The starting design was an antibody Fv directed at a type II toxin-antitoxin system HicB family antitoxin from a Thermoleophilaceae bacterium.

Target, possibly one domain of the protein: MTYTAVITAGDDGWFCAQVPEVPGAISQGRTLGEARVNVEEALRLALEWRIAEGETPPEPVGVTVSQVTVTSS

Starting design: VH: EVQLVESGGGLVQPGGSLRLSCAASGFTFSGSYMHWVRQAPGKGLEWVASIRVSRGRTYYADSVKGRFTISADTSKNTAYLQMNSLRAEDTAVYYCARDQFDDDYSPLLGMGYWGQGTLVTVSS VL: DIQMTQSPSSLSASVGDRVTITCRASQDISSFLAWYQQKPGKAPKLLIYSAFMLQSGVPSRFSGSRSGTDFTLTISSLQPEDFATYYCQQVAYFRSPGTFGQGTKVEIK

Numbering runs sequentially along each chain. Structures and binding outcomes were all computed, not measured.

The Fv lay along a target helix spanning N38 to E53. At one end, heavy Y33 and CDR-H2 gathered around target W49, E53 and E55, while CDR-H3 reached the loop at P23 and G24. The light chain covered target E41, L45 and E48, with a salt bridge from framework R66 to E41, and touched the strand at S27 and Q28.

## Variant 1

The heavy R52L variant was predicted to be less able to bind than the starting design. This CDR-H2 arginine had rested against target W49 and E53 and formed salt bridges with E53 and E55. With leucine, no reliable pose emerged, suggesting that a hydrophobic side chain could not replace the positive charge and reach.

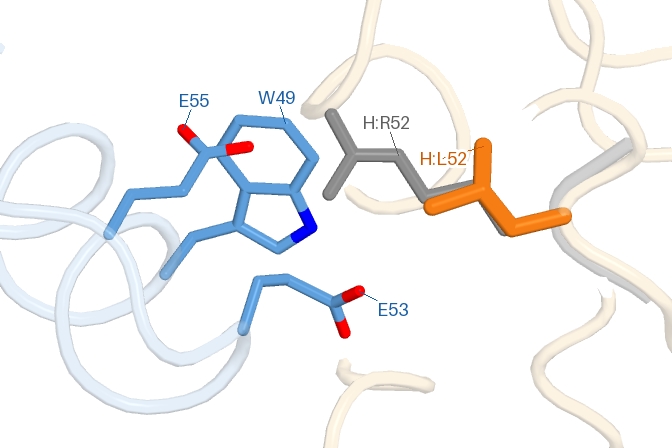
Heavy R52L laid onto the earlier pose by target W49, E53 and E55, with the old side chain gray, the new orange and the target blue. Dashes in these pictures mark polar contacts in a single prediction; the text goes by what most predictions agree on, which may be fewer bonds.

## Variant 2

With heavy R52H+R55S+R57K+L108I, the modelled complex was likely looser than with the running best. All three arginines had made salt bridges to target E53 or E55, whereas L108 only grazed W49. The new pose was uncertain, but stripping charge from beside these glutamates was a plausible cause.

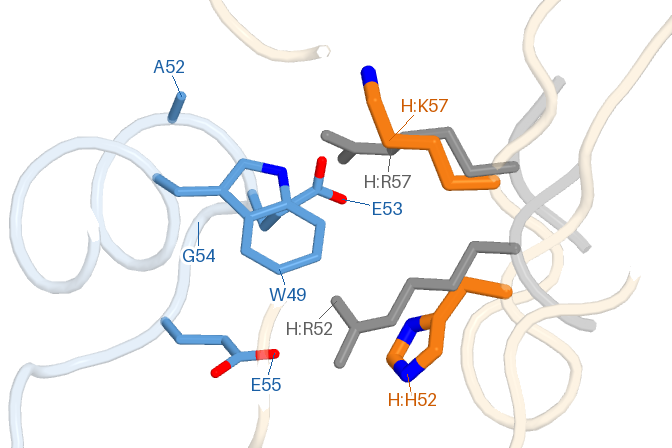
Heavy R57K and R52H with target W49, A52, E53, G54 and E55.

## Variant 3

Heavy Y105G+L108P came out on par with the running best in predicted binding and was not kept. In CDR-H3, glycine gave up the tyrosine's contact with target P23 but made a backbone hydrogen bond to R50, and proline settled against W49. Heavy Y33 and R52 each lost some contact with target E53, so gains and losses may have cancelled.

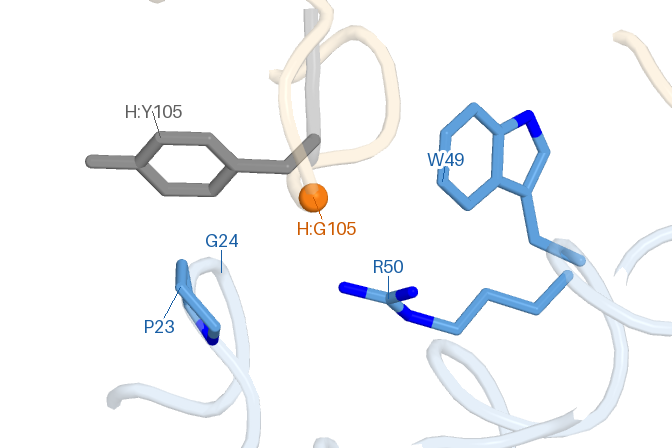
Heavy Y105G with target P23, G24, W49 and R50.

## Variant 4

Heavy R52T + light R95H was expected to leave the binder less able to bind. Light R95, in CDR-L3, had paired with target E48, so both mutations removed salt-bridging arginines. No dependable pose was found, and losing heavy R52 might alone have explained the result.

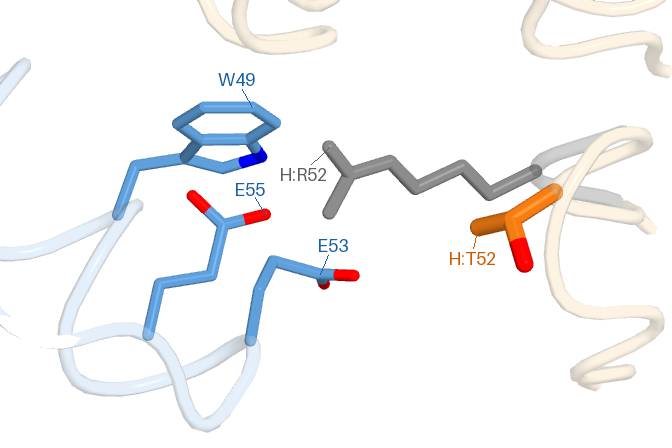
Heavy R52T laid onto the earlier pose by target W49, E53 and E55.

## Variant 5

The complex bearing light S30Y+F52N was predicted to be looser. S30 had only brushed target E41, L45 and E48, while F52 in CDR-L2 lay against N38. Added bulk or the lost aromatic surface could have been responsible; the pose was too uncertain to say.

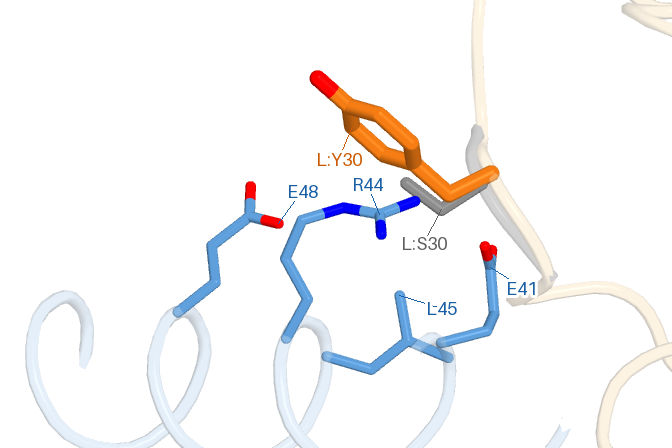
Light S30Y laid onto the earlier pose by target E41, R44, L45 and E48.

## Variant 6

For heavy Y33F+R57Y + light F32P+F94W, the prediction was weaker binding, without a trustworthy pose. Phenylalanine lacks the hydroxyl with which heavy Y33 had hydrogen-bonded to target W49 and E53, and tyrosine lacks the charge of R57. Light F32 had covered target L45, and light F94 had covered E48, W49 and A52. No single mutation could be blamed.

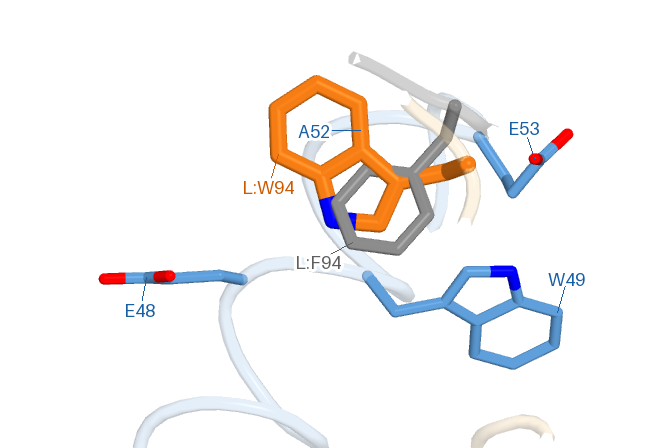
Light F94W with target E48, W49, A52 and E53.

## Variant 7

The heavy R52T+Y59K + light F32A+F94I variant was predicted to bind less well. It removed heavy R52, the tyrosine that hydrogen-bonded to target E53, and both light-chain rings lying on the helix. Its placement was unresolved, perhaps because polar and hydrophobic anchors went together.

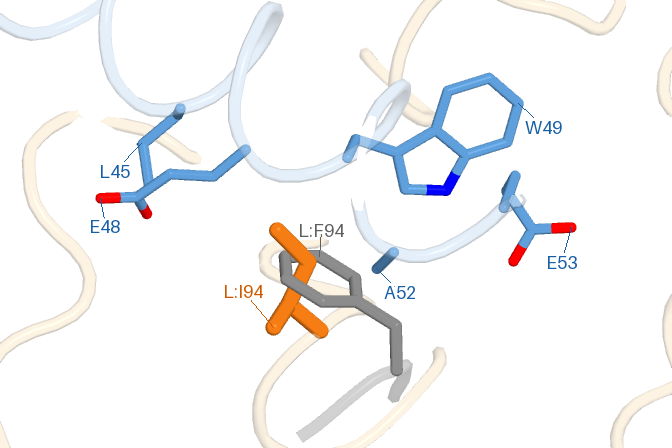
Light F94I with target L45, E48, W49, A52 and E53.

## Variant 8

With heavy R52A+Y59N+Y105N + light F32W, the computed complex was likely looser. Shorter side chains replaced heavy R52 and Y59 at target E53 and heavy Y105 at P23, while the ring over L45 grew. No clear pose resulted, and the loss of R52 obscured what the other mutations did.

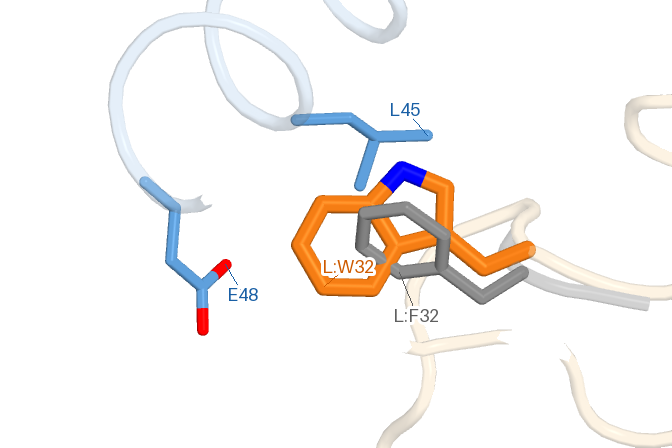
Light F32W laid onto the earlier pose by target L45 and E48.

## Variant 9

Heavy R57Y+Y59V+D104N + light S31R lowered predicted binding and left the pose in doubt. Heavy R57 and Y59 had both engaged target E53, D104 had skimmed W49, and light S31 had hydrogen-bonded to E41. Keeping heavy R52 was apparently not enough, possibly because E53 needed other partners too.

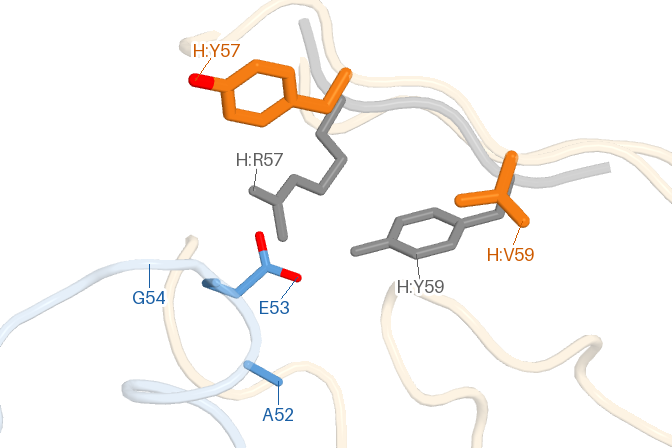
Heavy R57Y and Y59V laid onto the earlier pose by target A52, E53 and G54.

## Variant 10

Heavy S106T + light S30A+A92L+F94W was predicted to leave the binder far better able to bind, and became the running best. Light A92 had made no lasting contact, but leucine reached target L45. Light W94 kept the phenylalanine's contacts and also extended onto L45. Light A30 and heavy T106, replacing marginally engaged serines, rested on target E41 and P23 respectively.

Elsewhere, heavy P107 and L109 gained contact with the target's P23–G24 loop, and light S31 hydrogen-bonded to the I26 backbone. Fuller burial of hydrophobic L45 was a likely contributor, though no mutation was isolated. F94W had also appeared in variant 6, showing how much a mutation's company matters.

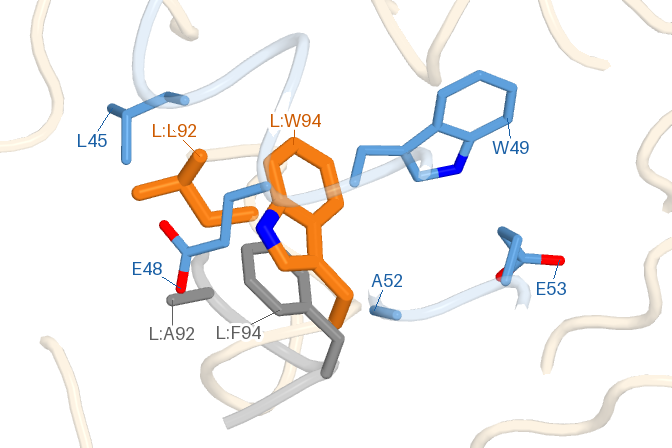
Light F94W and A92L with target L45, E48, W49, A52 and E53.

## Variant 11

The complex with heavy Y105K + light S31R+F52D+W94V was predicted to be far looser than with the running best. Heavy Y105 had engaged target E21, P23 and R50, light S31 and F52 had held the I26–Q28 strand, and light W94 had covered the helix. No credible pose remained, plausibly because three broad aromatic surfaces disappeared at once.

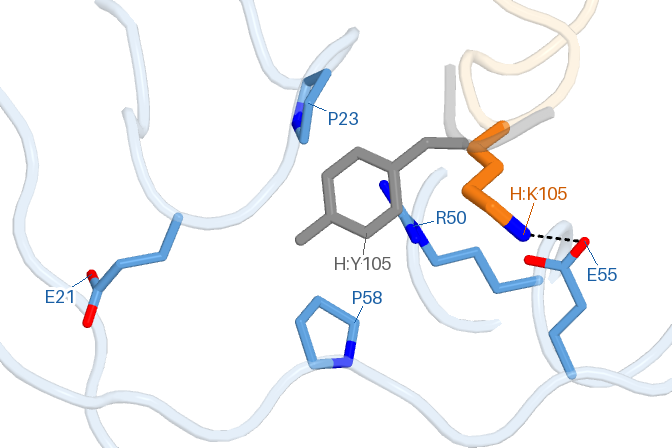
Heavy Y105K with target E21, P23, R50, E55 and P58.

## Variant 12

Light A30Y+S31E gave weaker predicted binding. Tyrosine extended the alanine's contact with target E41 to R44 and L45. Glutamate traded the hydrogen bond to the target I26 backbone for one to S27 and touched N38, but brought negative charge near E41. CDR-H3 also shifted, losing contacts at target P23 and R50 and gaining others at G24 and I26. Repulsion or this shift may have outweighed the added surface.

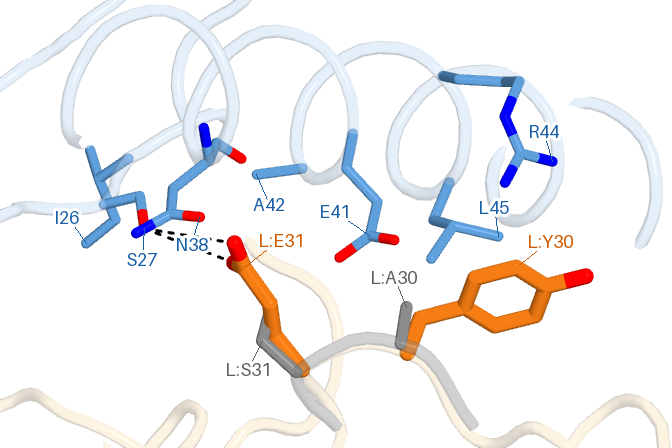
Light S31E and A30Y, with the old binder laid onto the new pose, by target I26, S27, N38, E41, A42, R44 and L45.

## Variant 13

The light D28N variant was expected to be better able to bind and became the running best. This CDR-L1 aspartate had sat close to target E41, like charge against like. Asparagine, similar in size but neutral, hydrogen-bonded to E41 instead, probably turning repulsion into attraction. Heavy R55 and light F52 also gained contacts, while CDR-H3 lost some.

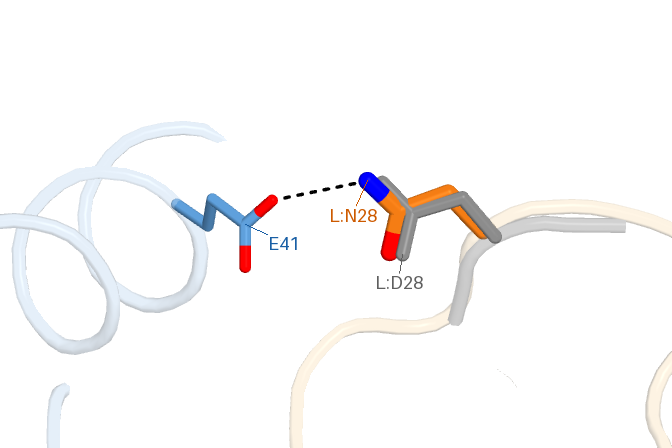
Light D28N with target E41.

## Variant 14

With light S31D, the modelled complex was likely no different from the running best, so serine stayed. Aspartate bonded to target S27 in place of the I26 backbone. CDR-H3 regained contacts, but heavy R57 lost its salt bridge to target E53. Being shorter than the glutamate of variant 12, aspartate may have kept its charge clear of E41.

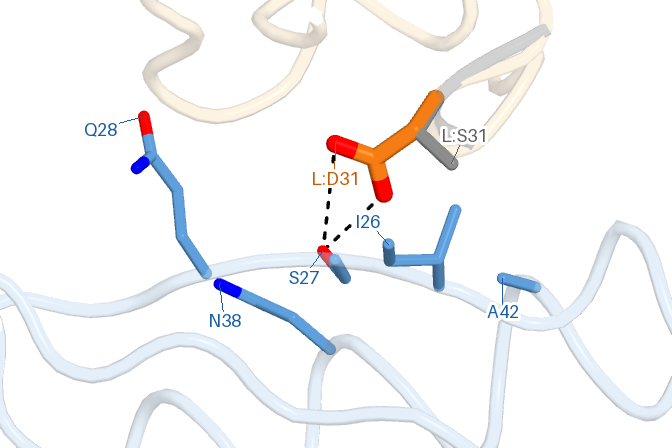
Light S31D with target I26, S27, Q28, N38 and A42.

## Variant 15

For heavy D104L + light S31P+S50D+M53Q, predicted binding fell. Proline touched target A42 but could not donate serine's hydrogen bond to I26. Light D50 moved against hydrophobic I26 while Q53 largely withdrew from it, a seemingly poor exchange. Heavy L104 lost the aspartate's faint contact with target E55. Heavy R57 and Y105 also lost interactions, though F101 reached target W49.

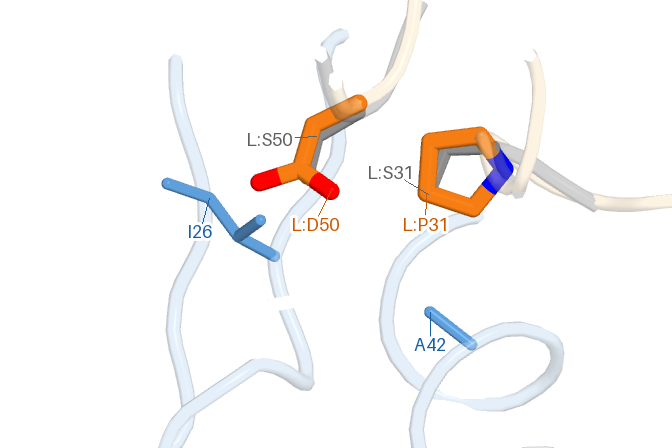
Light S31P and S50D with target I26 and A42.

## Variant 16

Heavy R57S+Y105N was predicted to leave the binder better able to bind, and was kept. Serine gave up the arginine's salt bridge to target E53 and hydrogen bond to the A52 backbone, but hydrogen-bonded to E53. Asparagine left target P23, kept the backbone bond to R50 and added a side-chain one. Light W94 gained a bond to the target L45 backbone while losing contact with A52. Compact polar residues apparently suited both sites here, although their contributions were not separated.

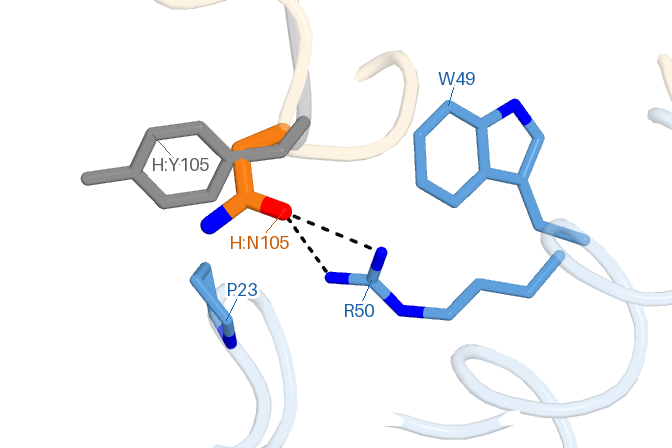
Heavy Y105N with target P23, W49 and R50.

## The final design

Variant 16 was the overall best, with a confidently modelled interface and far better predicted binding than the start. It carried heavy R57S+Y105N+S106T + light D28N+S30A+A92L+F94W.

Final design: VH: EVQLVESGGGLVQPGGSLRLSCAASGFTFSGSYMHWVRQAPGKGLEWVASIRVSRGSTYYADSVKGRFTISADTSKNTAYLQMNSLRAEDTAVYYCARDQFDDDNTPLLGMGYWGQGTLVTVSS VL: DIQMTQSPSSLSASVGDRVTITCRASQNIASFLAWYQQKPGKAPKLLIYSAFMLQSGVPSRFSGSRSGTDFTLTISSLQPEDFATYYCQQVLYWRSPGTFGQGTKVEIK

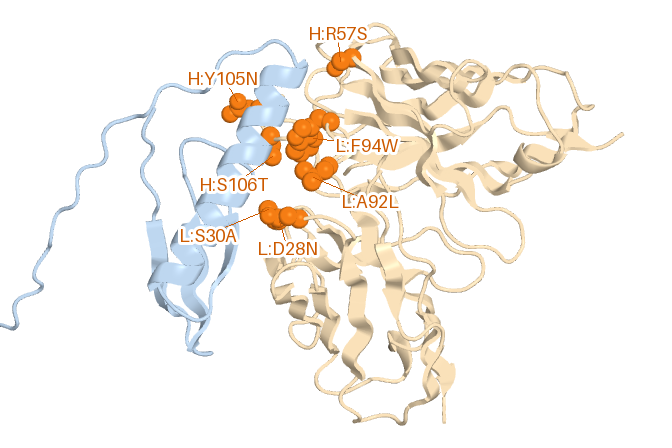
The final complex, target pale blue and binder pale orange, with side chains that differ from the start as orange spheres.

## What this target wants

The predictions favored positive charge and hydrogen-bond donors around target E53 and E55. Heavy R52 had the clearest support, since every variant replacing it fared worse. Heavy Y33, R55 and Y59 completed this patch, though none was tested alone. Serine could serve at heavy 57, and asparagine at heavy 105 suited target R50.

Along the helix, they favored large hydrophobic side chains over target L45 and W49, supplied by light F32, L92 and W94, with light R95 and R66 pairing with target E48 and E41. Neutral asparagine was preferred to aspartate at light 28, and small residues fared best at light 30 and 31. The target strand around I26 was covered by nonpolar light F52 and M53.

The changes to avoid, on these predictions, were removing heavy R52, placing negative charge close to target E41, and stripping aromatic cover from the helix or strand.